# Substitutions in a nanobody designed against an IDEAL domain-containing protein

The target was an IDEAL domain-containing protein from Bacillaceae.

Target sequence: MWVLLKRKKNAGYTLFVPSGVRHEYPLVDLTEQKVVGTVIYKDKVYLKVLVNLKEDTVSVEGSVSDLGDLSMDKESYIDMFQSDARFFVNNHISDPQKYYEELNESIN

Starting nanobody (VHH), numbered sequentially: QLQLVESGGGLVQAGGSMRLSCAASGSISNYFVGWHRQAPGKQRELVAAIYGRSTLYDDSVKGRFTISRDNTKNTVYLQMNSLKVEDTAVYYCARFYGSSYIADYWGQGTQVTVSS

This is the structural model for those sequences.
């Protein structure tokens, strides 16, 4: 169940990985202020959200309805990815996975 | 510095109910907040999490536990019904940032003991 970040789980911290549902950021473009977030289950992309902070727009493809209780609803994912996009751009984070791996190592 | 303070734990008979509270001294609006538990000799495990209006539950507590949030009190709740002896643990509240899987703040924990 706790697959993607298993190697970083320790030291009083619990990595939250929903029941096989993963979140990835295939695109973070700091210059254009565009961030793509994806919701993935069993290697299939169910939801893709493009956040454009320059244009203050959001584009959404797909659906999480088939995931039922395994995932959050679509609106919550859109809000989460928008918040994450603002965080990445404001803090100049172009590689969120690397950022989180380094943060986890410094805490542990 | 964000502080998370758990309360509401104690002793309860199996089949009973209990509500835990996690009061936050700072913003939790754009964060996952999770309830975790650790039984003696076991690893700390996620029980439930909330982000916005969305909730997620471990299979072992689905249908029995409900996580909720009161934004006016900046507090997250865990309503625990149909308690079992196996639910005995120290329960911790934690905040996670966005889709990150790293908790950056933990409470001190509250003991829940379920007697048969």
């Amino acid at each position: 169940m706790w697959v993607l970040l298993k190697r970083k789980k320790n030291a009083g911290y619990t990595l939250f990985v929903p029941s096989g549902v993963r979140h990835e950021y295939p695109l973070v473009d700091l210059t254009e202020q565009k961030v793509v977030g994806t919701v993935i289950y069993k290697d299939k992309v169910y939801l893709k959200v493009l956040v454009n902070l320059k244009e203050d727009t959001v584009s959404v493809e797909g659906s999480v309805s088939d995931l039922g209780d395994l995932s959050m609803d679509k609106e919550s994912y859109i809000d989460m990815f928008q918040s994450d996009a603002r965080f990445f751009v404001n803090n100049h984070i172009s590689d969120p996975q690397k950022y989180y791996e380094e943060l986890n190592e410094s805490i542990n | 510095q964000l502080q998370l303070v758990e309360s509401g734990g104690g002793l309860v008979q199996a089949g009973g109910s209990m509500r835990l509270s996690c009061a936050a001294s700072g913003s939790i609006s754009n964060y996952f907040v999770g309830w975790h538990r650790q039984a003696p000799g076991k690893q700390r495990e996620l029980v439930a999490a909330i982000y916005g209006r969305s909730t997620l539950y471990d299979d072992s507590v689905k249908g029995r536990f409900t996580i909720s949030r009161d934004n006016t009190k900046n507090t997250v709740y865990l309503q625990m019904n149909s308690l079992k002896v196996e639910d005995t643990a120290v329960y911790y509240c934690a905040r996670f940032y966005g889709s990150s899987y790293i908790a950056d703040y933990w409470g001190q924990g509250t003991q829940v003991t379920v007697s048969s």

All structures and binding outcomes were computational predictions, not measurements.

## 1. Y97I

Y97I, in CDR3 of the nanobody, scored level with the starting design, which remained the running best. The tyrosine had rested against target F87, whereas isoleucine met target Y100 and L103, and the backbone of nanobody S99 gained a hydrogen bond to target H23. One hydrophobic contact had apparently been traded for others of similar value.

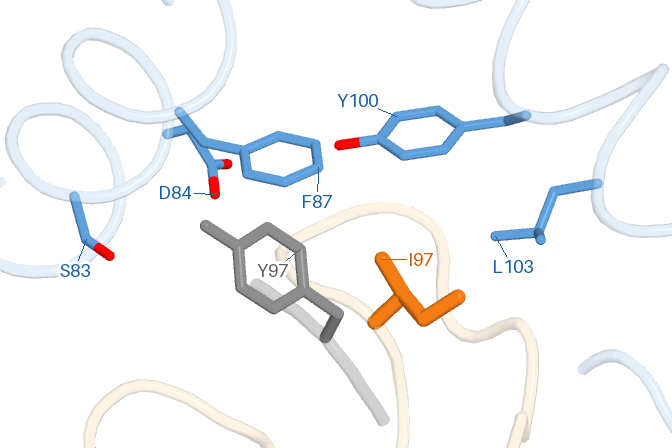
Y97I beside target F87, Y100 and L103, with the old side chain in gray, the new one in orange and target residues in blue. In every panel, a dashed line is a polar contact in that particular model; the text goes by what most predictions agree on, which may be fewer bonds.

## 2. Y51F

The CDR2 substitution Y51F was predicted to diminish binding and was not kept. Y51 had lain against target M72, D79 and M80 and formed a hydrogen bond with D79. The variant could not be placed confidently on the target, suggesting that the tyrosine hydroxyl helped to position the starting design.

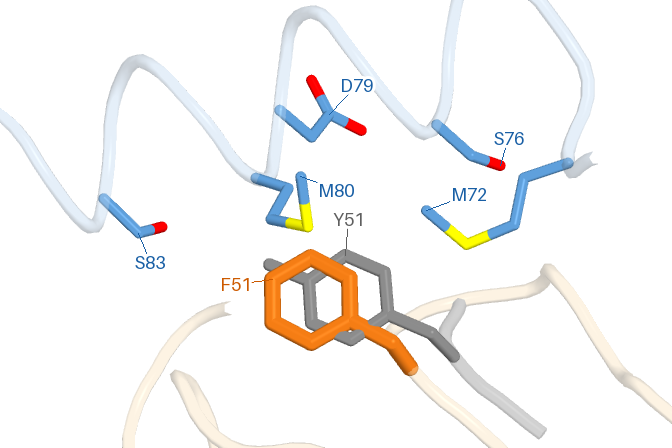
Y51F with target M72, D79 and M80.

## 3. Y101L

With Y101L in CDR3, predicted binding was weaker, and the substitution was discarded. The tyrosine had contacted target F16 and V17 and hydrogen-bonded to both the backbone and side chain of target H23. A leucine side chain cannot make those bonds, which may have mattered in this setting, although no reliable model of the variant complex was obtained.

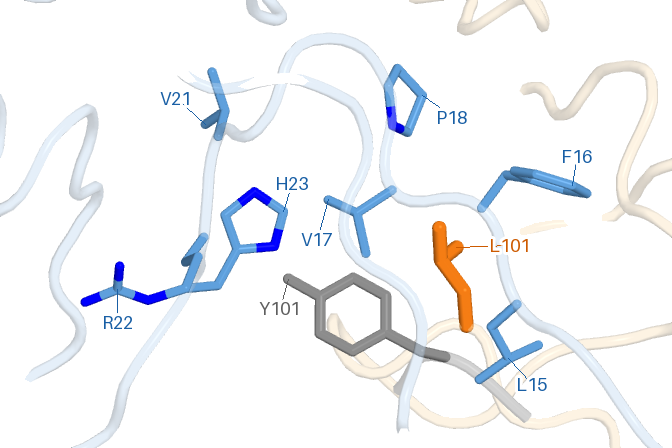
Y101L near target F16, V17 and H23.

## 4. G52S

G52S in CDR2 left predicted binding essentially unchanged and was not adopted. Glycine had made no consistent contact, and serine only grazed S76 and D79 on a target helix. Elsewhere, nanobody R44 came against target Y13. These additions seemed too marginal to make a difference.

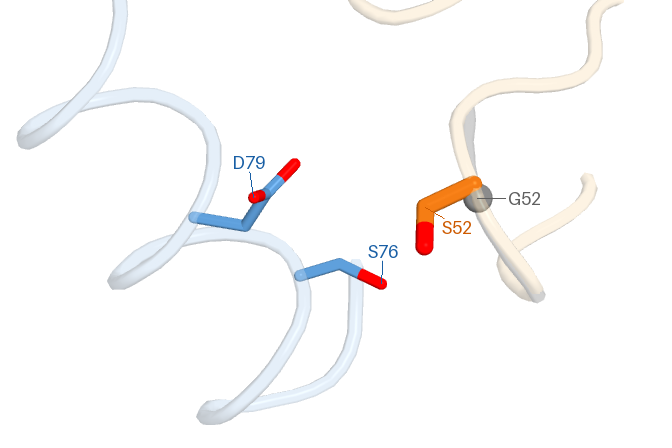
G52S beside target S76 and D79.

## 5. F96S

The CDR3 substitution F96S was computed to be neutral, so the starting design stayed in place. Phenylalanine had packed against target F16, which the small, polar serine hardly reached. Nanobody N30 gained a contact with target S83, and the nanobody S99 backbone a hydrogen bond to target H23. Either these offset the loss or the ring had contributed little.

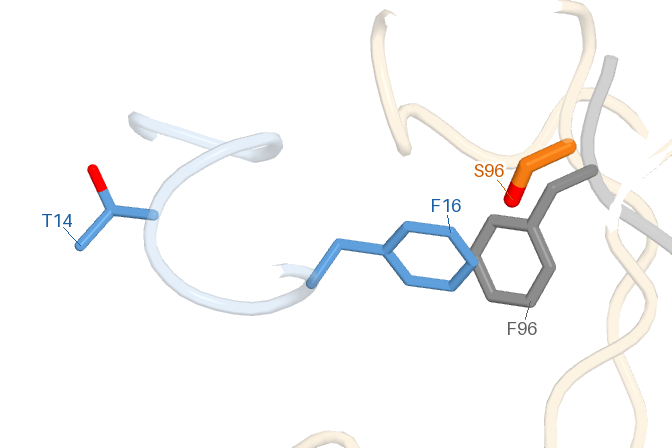
F96S with target T14 and F16.

## 6. Y51F, T55G and Y97I

Together, Y51F and T55G in CDR2 and Y97I in CDR3 scored above the starting design and gave a new running best. F51 retained packing against target D79 and M80, without the tyrosine's M72 contact or its hydrogen bond to D79. I97 lay against target F87 and L103, while position 55 made no consistent contact before or after.

The nanobody also shifted on the target. Its L56 reached target M72, its framework residue K62 formed a salt bridge with target D69, and its Y101 lost contact with target V17. Since Y51F alone had been unfavorable and Y97I alone neutral, the gain probably depended on the combination or on backbone freedom from G55. T55G was not tested separately.

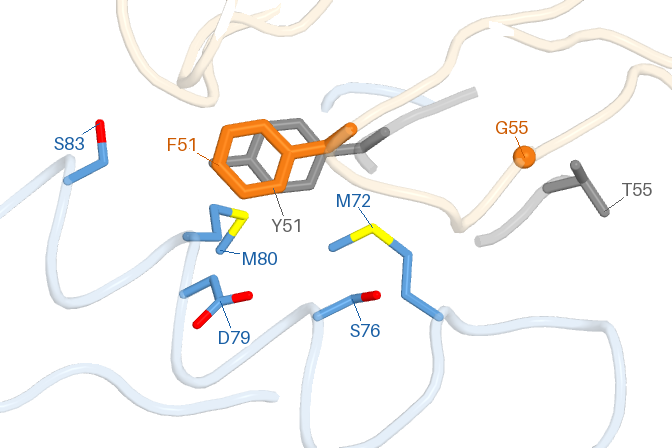
Y51F and T55G with target M72, D79 and M80.

## 7. A49I

A49I in CDR2 was predicted to boost binding and was carried forward. Both alanine and isoleucine contacted F16, in a target loop. The larger, branched side chain plausibly covered more of the aromatic ring, improving an existing hydrophobic contact without needing a new partner.

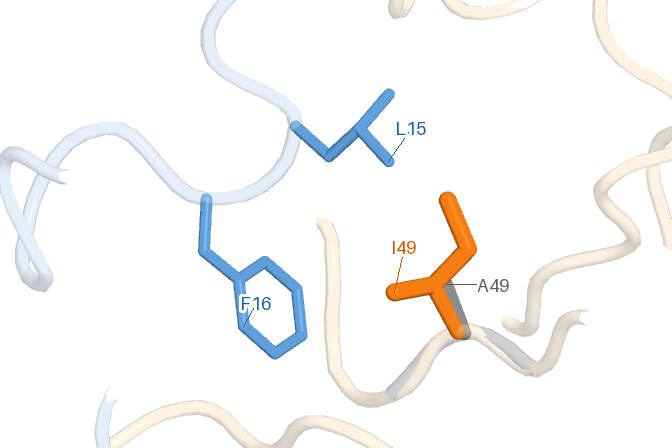
A49I beside target L15 and F16.

## 8. Y57G

Y57G in CDR2 scored about the same as the running best and was not retained. The tyrosine had no stable partner on the target, and glycine merely brushed target P18. Nanobody framework residue L46 lost its contact with target F16 at no evident cost. The tyrosine ring appeared dispensable for the interface.

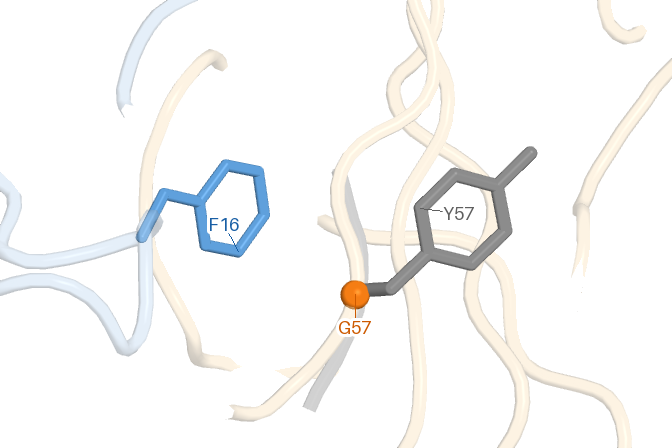
Y57G with target F16.

## 9. S100K

The CDR3 variant S100K was inferior by the score, and serine was kept. Like serine, lysine lay against target Y100, and it added a hydrogen bond to the backbone of target H23. The nanobody moved as well, so accommodating the long, charged side chain may have cost more than the extra bond returned.

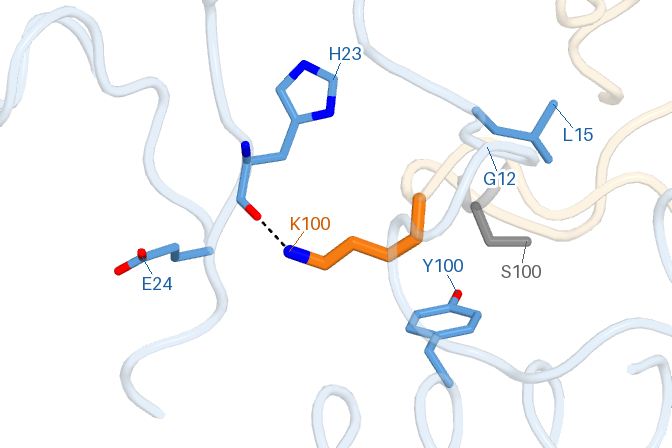
S100K near target H23, E24 and Y100.

## 10. S100D

S100D, at the same position, scored far below the running best and was rejected. The original serine had sat against target Y100, but the aspartate variant had no dependable predicted placement. As both a positive and a negative residue had been unfavorable, the site seemed to suit a small, uncharged side chain.

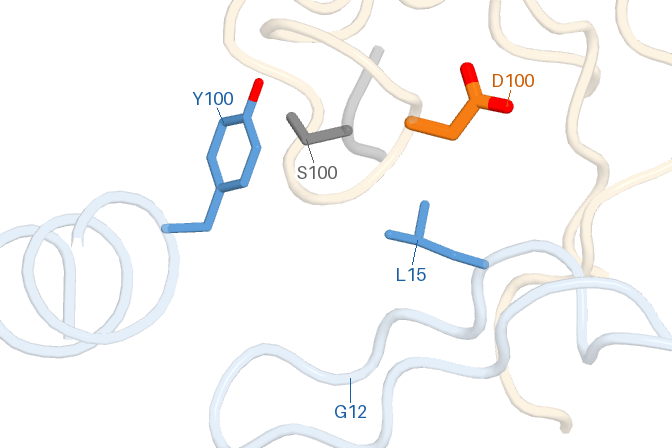
S100D with target G12, L15 and Y100.

## 11. Y57W, S99Y and S100Y

Combining Y57W in CDR2 with S99Y and S100Y in CDR3 was computed to be strongly unfavorable, and none was kept. In the running best, nanobody S99 had hydrogen-bonded to target Y25 and D84, touched target M80 and made a backbone hydrogen bond to target Y100. Nanobody S100 had also contacted that tyrosine, whereas Y57 had no regular partner.

The variant could not be modelled confidently in complex. Two aromatic rings in place of closely engaged serines may have crowded the interface, but the individual effects of the three substitutions were not separable.

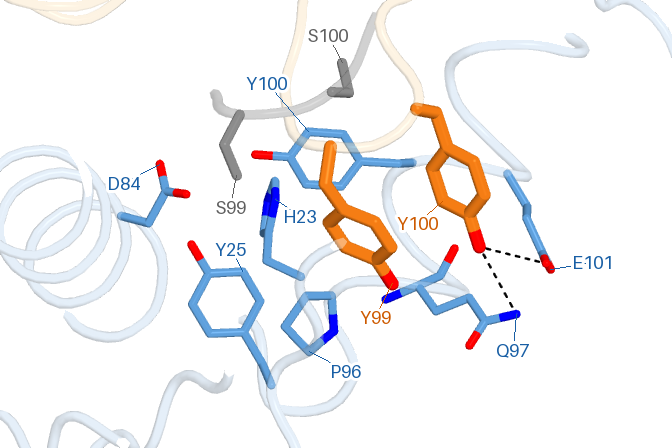
S99Y and S100Y among target H23, Y25, D84 and Y100.

## 12. F32A

Predicted binding was much weaker with F32A in CDR1, so phenylalanine stayed. Its ring had packed against target M72 and M80, while alanine made no lasting contact. Flexible, nonpolar methionine side chains fit well against aromatic rings, and a methyl group was presumably too short to reach this pair.

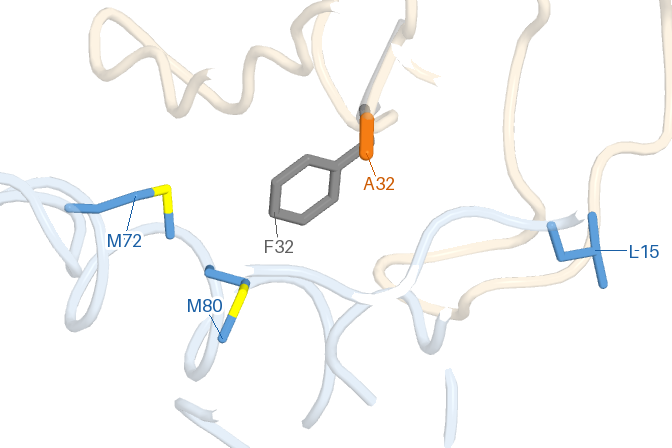
F32A with target L15, M72 and M80.

## 13. S54V

S54V in CDR2 was predicted to diminish binding sharply and was dropped. Serine had touched target M72 and formed a hydrogen bond with target S76. Valine lacks the hydroxyl and adds branched bulk, either of which could have disturbed this site. The position of the variant on the target was too uncertain to distinguish these explanations.

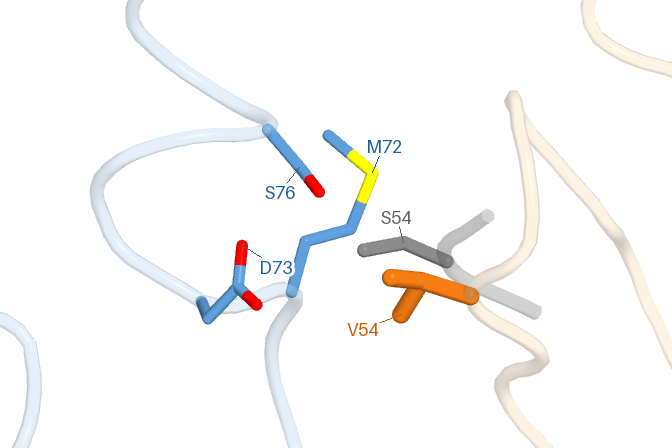
S54V beside target M72, D73 and S76.

## 14. D58F

D58F in CDR2 made no appreciable difference to the score, and the running best was unchanged. Aspartate had only skimmed target P18, and phenylalanine found no consistent partner. Added hydrophobic surface apparently offered nothing where it did not meet the target.

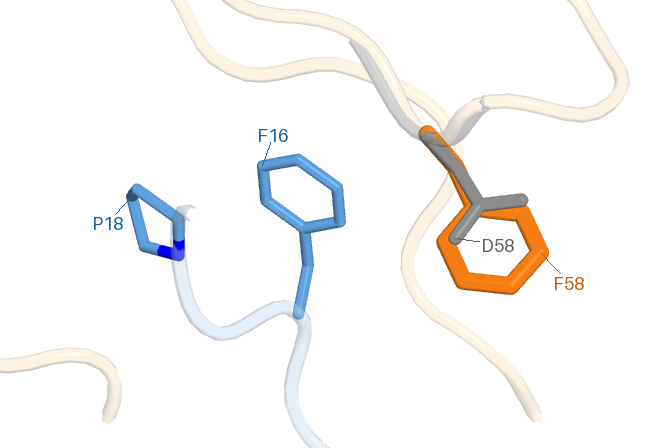
D58F with target F16 and P18.

## 15. S99R

The CDR3 substitution S99R was far inferior by the score and was not kept. Serine had fitted against target M80 while hydrogen-bonding to target Y25 and D84 and, through its backbone, to target Y100. Arginine could in principle pair with D84, but no trustworthy complex emerged. It was probably too large for the site, a reading consistent with the S99Y-containing variant of step 11.

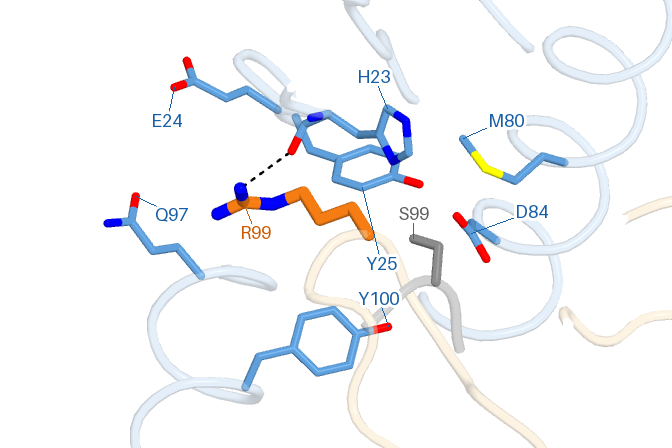
S99R among target Y25, M80, D84 and Y100.

## 16. Y101L

Y101L, now made in the design from step 7, was computed to be favorable and entered the running best. By this stage the tyrosine only grazed target T14, whereas leucine packed against target L15. Nanobody S99 lost its hydrogen bond to target Y25.

The contrast with step 3 probably reflected the changed surroundings. There, the tyrosine had hydrogen bonds to target H23 to lose. Here it was largely disengaged, and replacing it supplied an aliphatic contact at little cost.

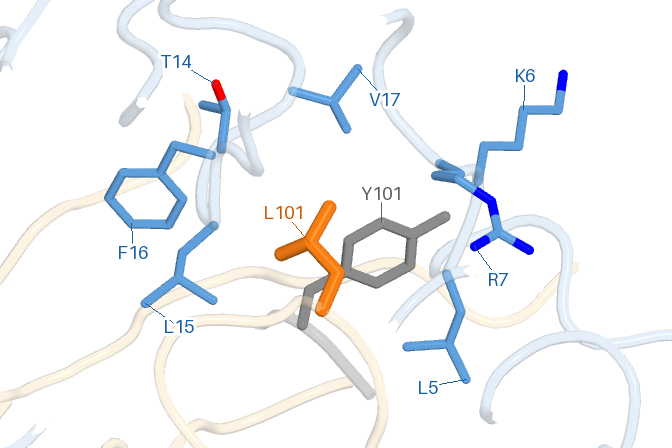
Y101L near target T14, L15 and F16.

## 17. R53S

R53S in CDR2 scored on a par with the running best, and arginine was retained. R53 had formed salt bridges with target D73 and E75, while serine made only slight contact with target S76. The contacts alone did not explain this tolerance, although surface salt bridges often yield little net benefit because the separated charges are well hydrated.

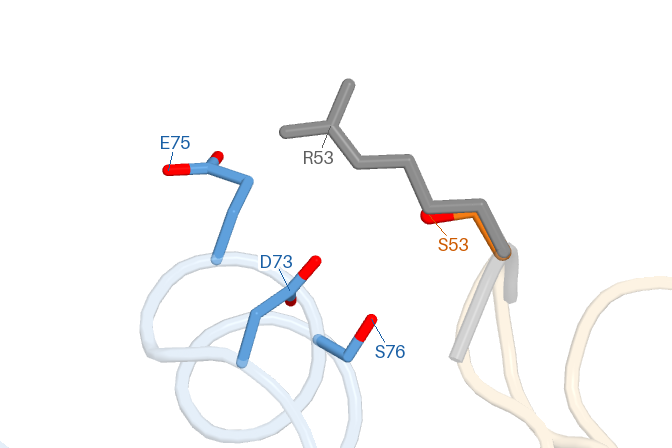
R53S with target D73, E75 and S76.

## 18. G52S

When G52S was made in the design from step 16, predicted binding was stronger, and the substitution was carried forward. Where glycine had lacked any stable contact, serine packed against target S76 and D79 and hydrogen-bonded to D79.

In step 4, the same serine had scarcely reached these residues. The shift in step 6 may have brought it closer, and the removal of the nanobody Y51 hydroxyl may have left target D79 available to another donor.

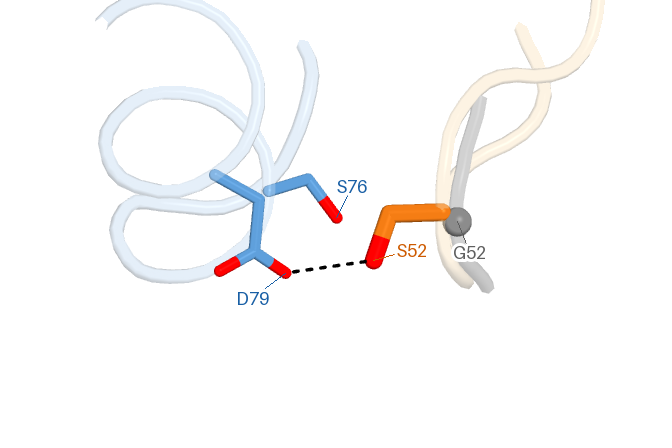
G52S with target S76 and D79.

## 19. G98Y

G98Y in CDR3 scored far below the running best and was discarded. Glycine had lightly touched target F87 and Y100. Tyrosine packed against F87, but the neighboring nanobody S99 lost its backbone hydrogen bond to target Y100. Glycine may have permitted a loop conformation or close approach that was worth more than the added aromatic contact.

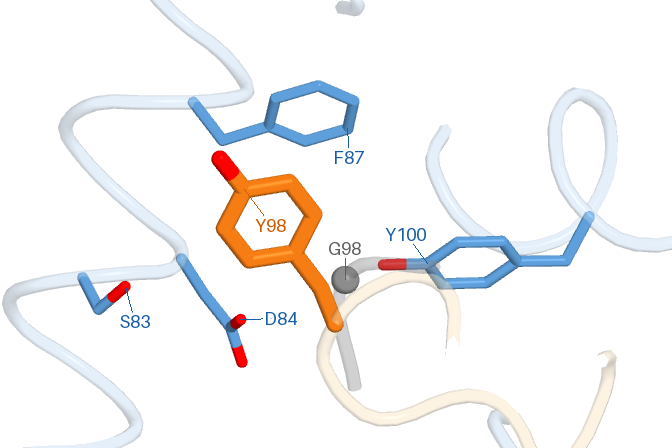
G98Y near target D84, F87 and Y100.

## Final design

The best design overall came from step 18 and carried A49I, Y51F, G52S, T55G, Y97I and Y101L. It scored far above the starting nanobody, and its interface was predicted with confidence.

Final sequence: QLQLVESGGGLVQAGGSMRLSCAASGSISNYFVGWHRQAPGKQRELVAIIFSRSGLYDDSVKGRFTISRDNTKNTVYLQMNSLKVEDTAVYYCARFIGSSLIADYWGQGTQVTVSS

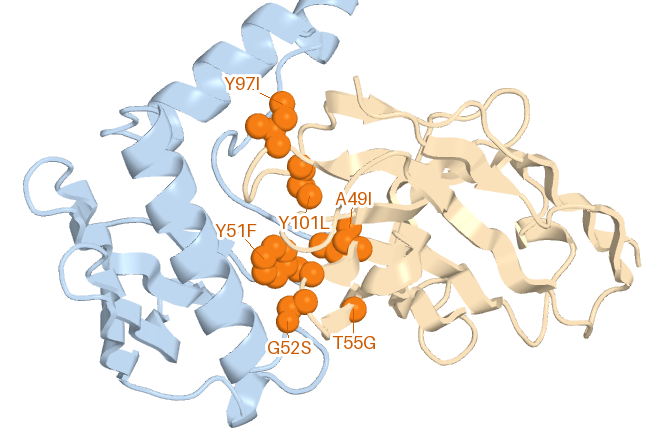
The final complex, with the target in pale blue, the nanobody in pale orange and the side chains that differ from the start as orange spheres.

## What the predictions favored against this target

The predictions favored hydrophobic cover over two target patches. At target M72 and M80, an aromatic ring at nanobody position 32 was strongly preferred to alanine, with F51 and L56 packing alongside. At the target loop bearing L15 and F16, the aliphatic nanobody residues L101 and I49 were each favorable, and L46 and L56 also contacted F16.

Small hydroxyl-bearing side chains suited the polar groups along the target helix. Nanobody S52 hydrogen-bonded to target D79, S54 to target S76 and the nearby loop residue D73, and S99 to target D84. In CDR3, the compact G98–S99–S100 stretch was favored beside target Y100, flanked by I97 against target L103 and I102 against target N104 and I107.

The changes to avoid in the nanobody, according to the predictions, were bulky or charged residues across positions 98 to 100, valine at 54 and truncation of F32. Positions 53, 57, 58 and 96 tolerated the single substitutions tried, without benefit. Several preferences depended on context: F51 was accepted only together with G55 and I97, and S52 and L101 were favored only in the later designs, where they packed directly against the target.